The target is an RNA recognition motif.

Target sequence: MQENNKLYVGNLPYTIDDDALANLFAGIEGVEVAEAKVIIDKFSGRSKGFGFVTVANDEMAQVAITAMNGKEVEGREIVVNIAKPMTNRDDRRPSGGGRQNYGRTYR

Starting minibinder sequence: SGGEEAEDDENYEGYPDEELEEILVNALNNIALRISSLLERIDGLSPDSPEARRLRRRIRSLDKRYRKNMRILMKVRRRIRAARQ

Co-folded model of the target and the binder:
Amino acid sequence: MQENNKLYVGNLPYTIDDDALANLFAGIEGVEVAEAKVIIDKFSGRSKGFGFVTVANDEMAQVAITAMNGKEVEGREIVVNIAKPMTNRDDRRPSGGGRQNYGRTYR
Amino acid sequence: SGGEEAEDDENYEGYPDEELEEILVNALNNIALRISSLLERIDGLSPDSPEARRLRRRIRSLDKRYRKNMRILMKVRRRIRAARQ
Repeated sequence: MQENNKLYVGNLPYTIDDDALANLFAGIEGVEVAEAKVIIDKFSGRSKGFGFVTVANDEMAQVAITAMNGKEVEGREIVVNIAKPMTNRDDRRPSGGGRQNYGRTYR
Repeated sequence: SGGEEAEDDENYEGYPDEELEEILVNALNNIALRISSLLERIDGLSPDSPEARRLRRRIRSLDKRYRKNMRILMKVRRRIRAARQ
């Protein structure tokens, strides 16, 4: 079974479409791309800046992550990870990096 | 805006930036998957339907949180890079 063979790809330049995304990953030695899709804002018709890439198996997914996560593409450091739900053990919420001012005003 | 909008004021003081990066990436991953799933559900609905309208509101809320978390992640990555060279 190949359930861990879909990748989340974030922080994409807005110029990257489905074909460009597929080509970006197909250029990695040992990686075979089955599908690539950029998620589009239906109102504007523009990229949301993320998408998903399906590769042939989970070993290829790991190769792709190693090659591409944090890579600079047109001046942007892209994010690549396995596209699967967070564990239910995550009981914290993400926060701003560095120090935050607390905001007890719940608006 | 009134009191309905939660101020995202929590911060994980004491977490190393590398750990915070992982947490943010996982959050972005989950939000992106949720948005994608909701868009697929909307495709199966009449555009005028109350359910389609409700799902679009959820997507706008998720999109706002996604963008905020991405901005934070990029700041964290900049700090990590600065610490290395």

All structures and effects on binding described here are computed predictions, not measurements.

What happens when the starting binder receives E5→D/V76→G?

Prediction: The variant ranks lower and is dropped. Binder loop residue 5 loses a faint touch on target Y106, while position 76 in helix 2 has no lasting contact either way. The contacts explain little, though glycine may destabilize the helix.

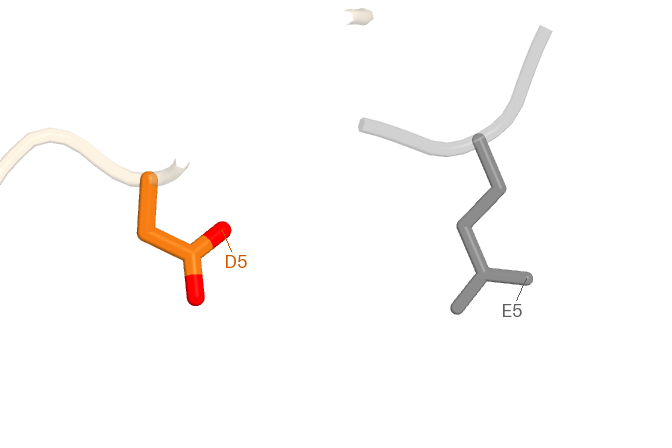
E5→D, with no target residue near enough to draw; close-ups show old side chains in gray, new ones in orange and target residues in blue. The close-ups each come from a single predicted structure, whose polar contacts are dashed; the text goes by what most predictions agree on, which may be fewer bonds.

How does I23→L/Y66→W compare with the starting design?

Prediction: It scores far below it. Binder position 23 in helix 1 stays off the target. Y66 in helix 2 lies against target Y8 and F50 and hydrogen-bonds to Y8, whereas tryptophan keeps only the F50 contact. The larger ring may fit poorly here.

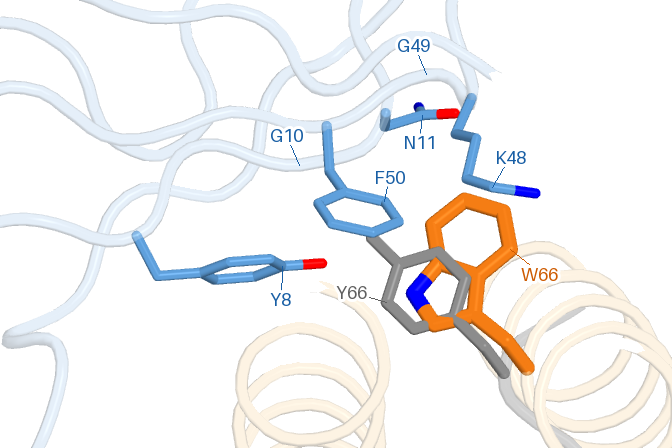
Y66→W near target Y8, K48 and F50.

What does L28→Y/M70→L do to the starting design?

Prediction: A much weaker binder is expected. In helix 1, residue 28 keeps its contact with target Y8, reaches G10, and adds hydrogen bonds to Y8 and the N11 backbone. Residue 70 in helix 2 still meets target N11. However, the binder shifts, its Y66 loses target Y8, and its L33 loses target K84. The new bonds seem to come at the expense of the existing fit.

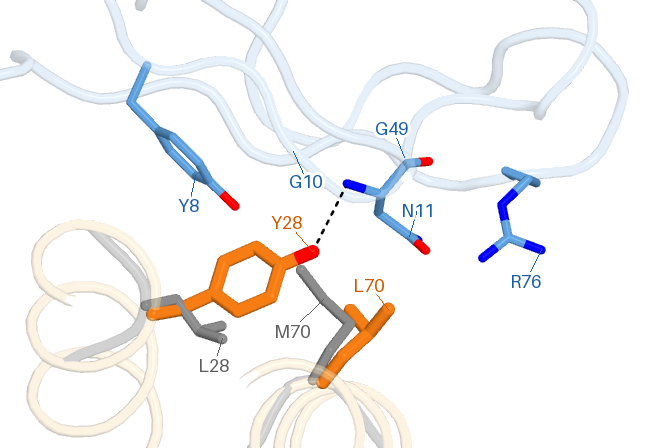
L28→Y/M70→L near target Y8, G10 and N11.

How does the starting design respond to E4→I/D63→S?

Prediction: Its rank hardly moves, so neither mutation is kept. Binder loop position 4 is outside the interface. In helix 2, the salt bridge from D63 to target K48 becomes a serine hydrogen bond, suggesting that a neutral polar partner can serve this lysine.

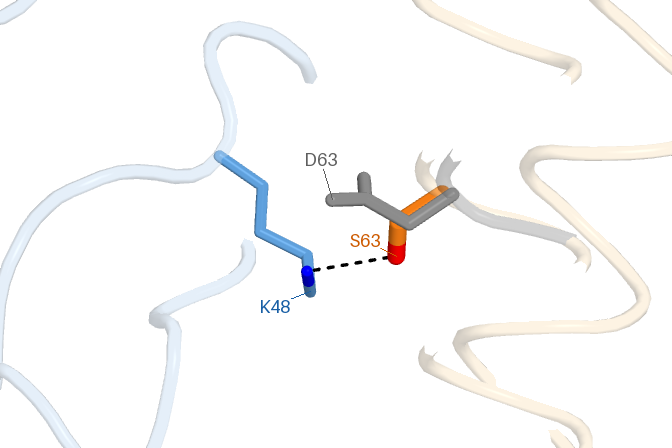
D63→S beside target K48.

Where does D9→T/D43→Q rank against the starting design?

Prediction: The two are about level. Binder loop residue 9 gives up a marginal contact with target R104. In helix 1, glutamine only grazes target K42, with which D43 forms a salt bridge. That charge pair appears dispensable.

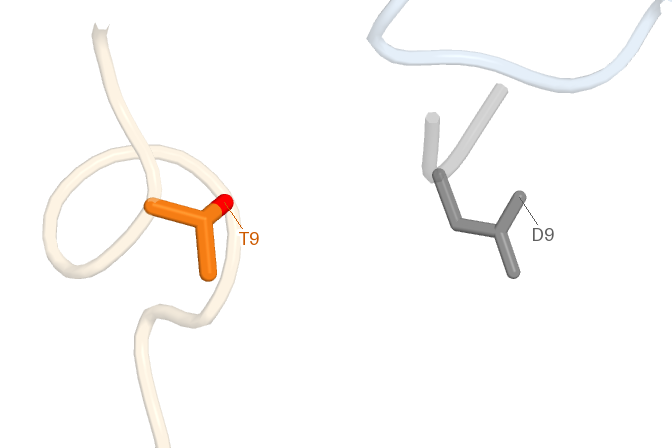
D9→T, with no target residue near enough to draw.

What follows from making E10→S/Y12→F in the starting design?

Prediction: The variant scores about the same and is set aside. Both positions lie in the binder's N-terminal loop, and neither holds on to the target before or after mutation.

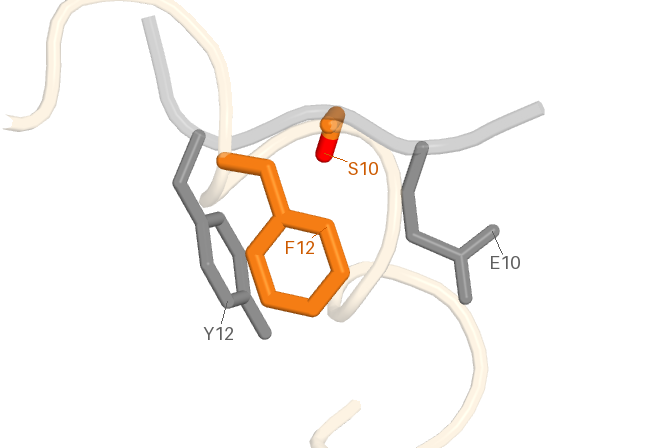
E10→S/Y12→F, with no target residue near enough to draw.

How does L33→Q/Y66→H fare against the starting design?

Prediction: It ranks higher and becomes the best design so far. In helix 1, L33 rests against target F52, A83, K84 and P85. Glutamine keeps F52 and A83 and hydrogen-bonds to the K84 backbone, which leucine's side chain cannot do. Binder H66 retains the hydrogen bond to target Y8 and the contact with F50, with less packing against Y8. As the binder resettles, its M70 also reaches target G10. Compact or flexible polar groups may suit this aromatic surface and its bordering loop, but the mutations' contributions cannot be separated.

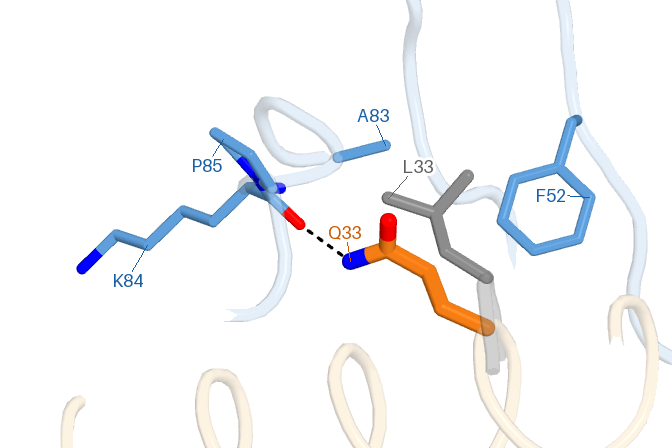
L33→Q among target F52, A83, K84 and P85.

With Q33 and H66 carried forward, what does D8→A/E13→D do?

Prediction: The ranking is essentially unchanged, and the variant is not kept. These binder loop positions form no persistent contact with the target in either version.

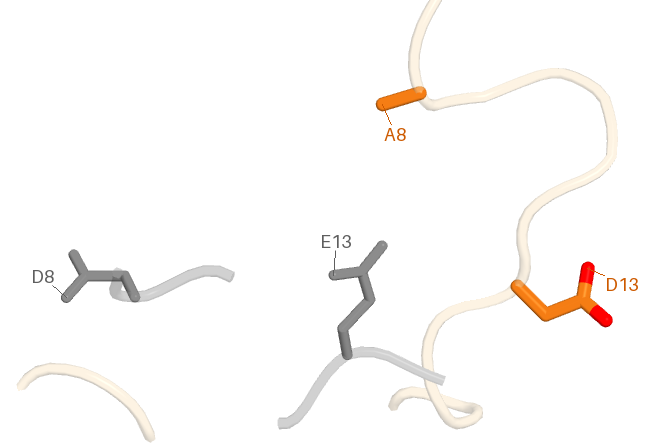
D8→A/E13→D, with no target residue near enough to draw.

How does M70→I/R77→E, in helix 2, compare with the best design so far?

Prediction: It ranks far worse. Binder M70 spans target G10, N11 and V79, but isoleucine reaches only N11. Binder R77 forms a salt bridge with target E77 and hydrogen bonds to N69 and the I78 backbone; glutamate merely brushes N69. Binder V25 also loses target V79. A shorter, branched side chain at 70, an acid near the target's own glutamate, or both could be responsible.

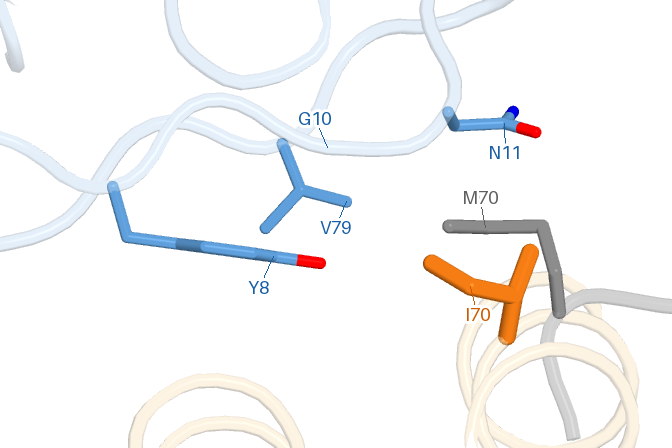
M70→I near target Y8, G10, N11 and V79.

What is the effect of E5→R/I23→L on the best design so far?

Prediction: It makes little difference. Neither binder position engages the target, before or after. The tolerance of I23→L here points to Y66→W as the likelier cause of the earlier drop, although the background differs.

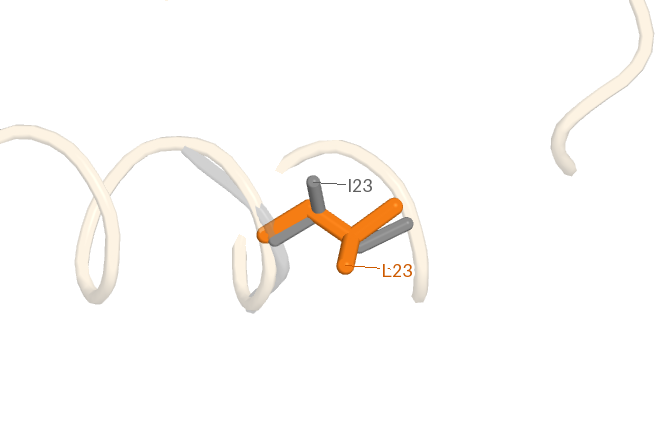
I23→L, with no target residue near enough to draw.

Where does E10→Q/N29→T stand relative to the best design so far?

Prediction: It scores above it and takes its place. Binder position 10 remains out of contact. In helix 1, residue 29 still sits against target Y8 and A83, but its hydrogen bond moves from the I82 backbone to N81. Binder N26 now bonds to target N81 as well. Threonine, with a methyl for packing and a hydroxyl for bonding, is the more plausible contributor, though it is not tested alone.

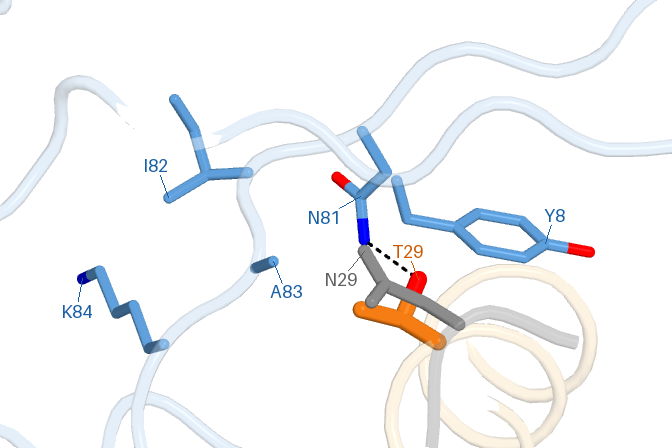
N29→T near target Y8, N81, I82 and A83.

With Q10 and T29 also carried forward, how does D43→N/R81→E fare?

Prediction: It ranks about equally and is not adopted. Binder residue 43 trades its salt bridge with target K42 for a hydrogen bond. Binder residue 81, late in helix 2, loses its salt bridge with target E77. Neither peripheral charge pair seems essential.

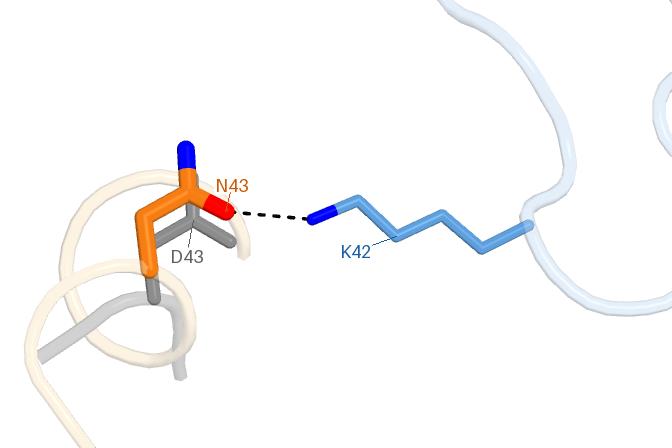
D43→N beside target K42.

What does Y15→D/M74→R do to the best design so far?

Prediction: The score stays roughly level. Binder loop position 15 is off the interface. In helix 2, M74 only skims target N11, E77 and V79. Arginine hydrogen-bonds to N11 but brings its positive charge near target R76, and binder L73 loses target V79. Gains and losses may cancel.

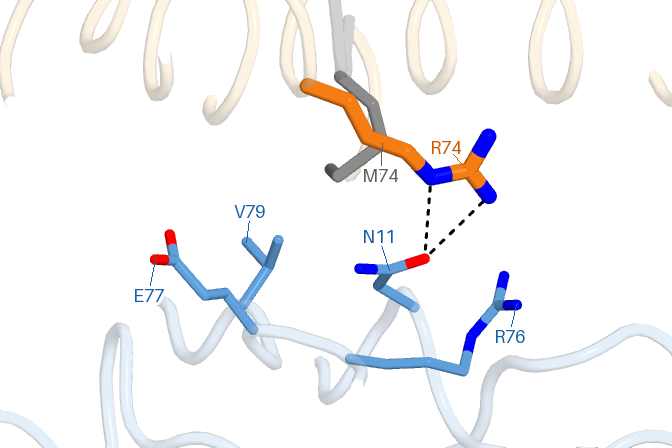
M74→R near target N11, R76, E77 and V79.

How does G14→P/R77→Q compare with the best design so far?

Prediction: They rank about the same. Binder loop position 14 stays clear of the target. Glutamine at binder position 77 only grazes target E77, giving up arginine's salt bridge and its hydrogen bonds to N69 and I78. Those bonds thus appear expendable, so the drop with M70→I/R77→E more likely reflects the isoleucine or the added negative charge.

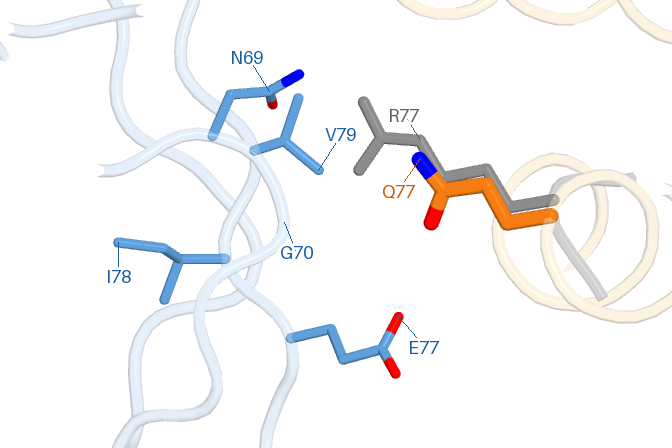
R77→Q near target N69, E77 and I78.

What happens when T29→N/H66→Y is made in the best design so far?

Prediction: The variant is expected to be a weaker binder and is dropped. Both positions return to their starting residues. Binder N29 bonds to the target's I82 backbone again and loses A83, while the bonds from binder positions 26 and 29 to target N81 disappear. Binder Y66 regains packing against target Y8, but binder L73 loses target V79. This supports T29 and H66 as a pair without showing which matters more.

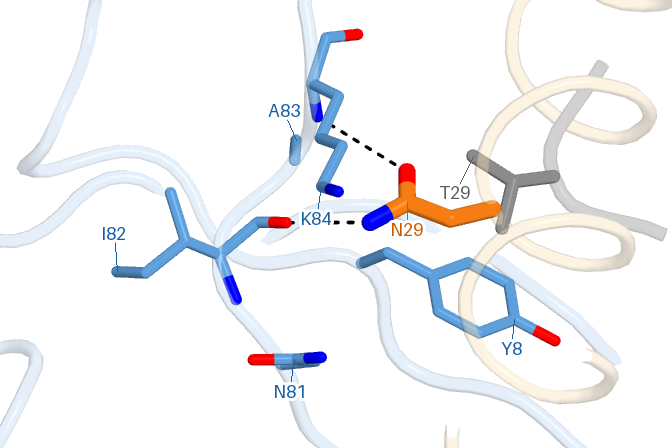
T29→N near target Y8, N81, I82 and A83.

How does the best design so far respond to S36→A/R60→P?

Prediction: Its rank barely changes. In helix 1, alanine meets target F52 just as serine does, so the hydroxyl seems unnecessary. Binder position 60 has no lasting target contact. Proline usually disrupts helices, so its tolerance in helix 2 deserves caution.

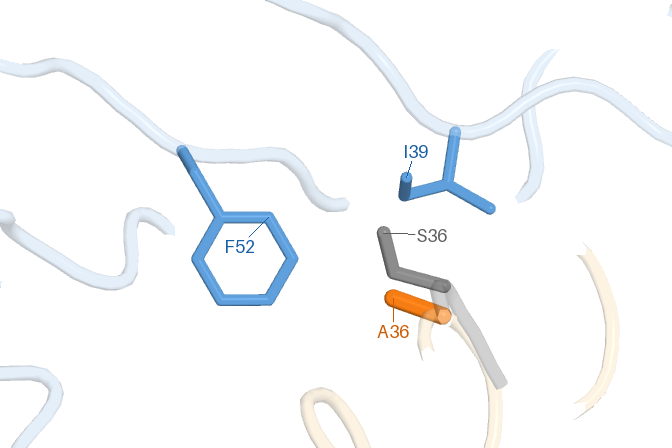
S36→A near target I39 and F52.

What comes of making P16→S/V25→T in the best design so far?

Prediction: The variant scores about equally and is not kept. Binder loop position 16 lies outside the interface. In helix 1, threonine keeps valine's contact with target N81 but loses V79. A more polar residue of similar shape appears acceptable there.

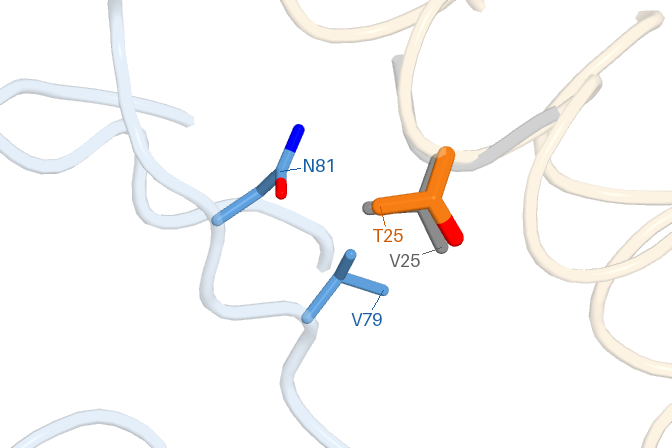
V25→T beside target V79 and N81.

Where does A32→I/H66→F rank against the best design so far?

Prediction: It ranks far lower, and the binder cannot be placed reliably on the target, so its new contacts are unknown. Before mutation, binder A32 in helix 1 and H66 in helix 2 both meet target Y8 and F50. Isoleucine may crowd those rings, and phenylalanine cannot make histidine's hydrogen bond to Y8. Either could account for the drop.

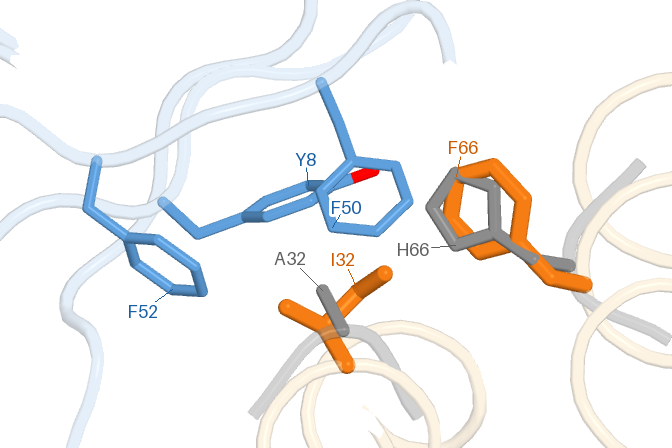
A32→I/H66→F laid onto the earlier design's pose, with target Y8, F50 and F52.

The best design overall carries E10→Q/N29→T/L33→Q/Y66→H. It ranks above the starting design, and its interface is predicted with confidence.

Final sequence: SGGEEAEDDQNYEGYPDEELEEILVNALTNIAQRISSLLERIDGLSPDSPEARRLRRRIRSLDKRHRKNMRILMKVRRRIRAARQ

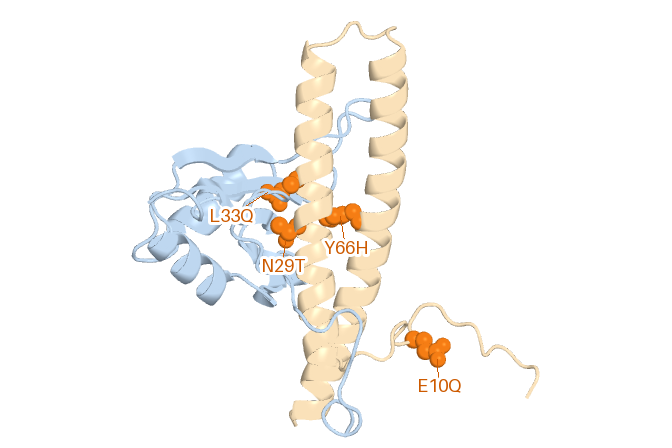
The final complex, with the target in pale blue, the binder in pale orange and side chains that differ from the start as orange spheres.

The predictions favor two helices fitted closely over the target's aromatic strand residues Y8, F50 and F52. Binder L28, A32, I35 and S36 cover this surface, with small side chains at 32 and 36. At binder position 66, they favor a compact ring that can hydrogen-bond to target Y8, as histidine does. Alongside, binder N26 and T29 bond to target N81, and binder Q33 combines contact with target F52 and A83 with a bond to the K84 backbone. Long, flexible M70 reaches target G10, N11 and V79, with binder V25 and L73 also covering V79.

The binder's salt bridges from positions 43, 63, 77 and 81 appear more forgiving, and mutations in its N-terminal loop mostly change little. The predictions argue against extra bulk at binder positions 28 and 32, tryptophan or phenylalanine at 66, branched replacements for M70, an acid at 77, and possibly glycine at 76. Each was tested with a second mutation, so these warnings remain inferences.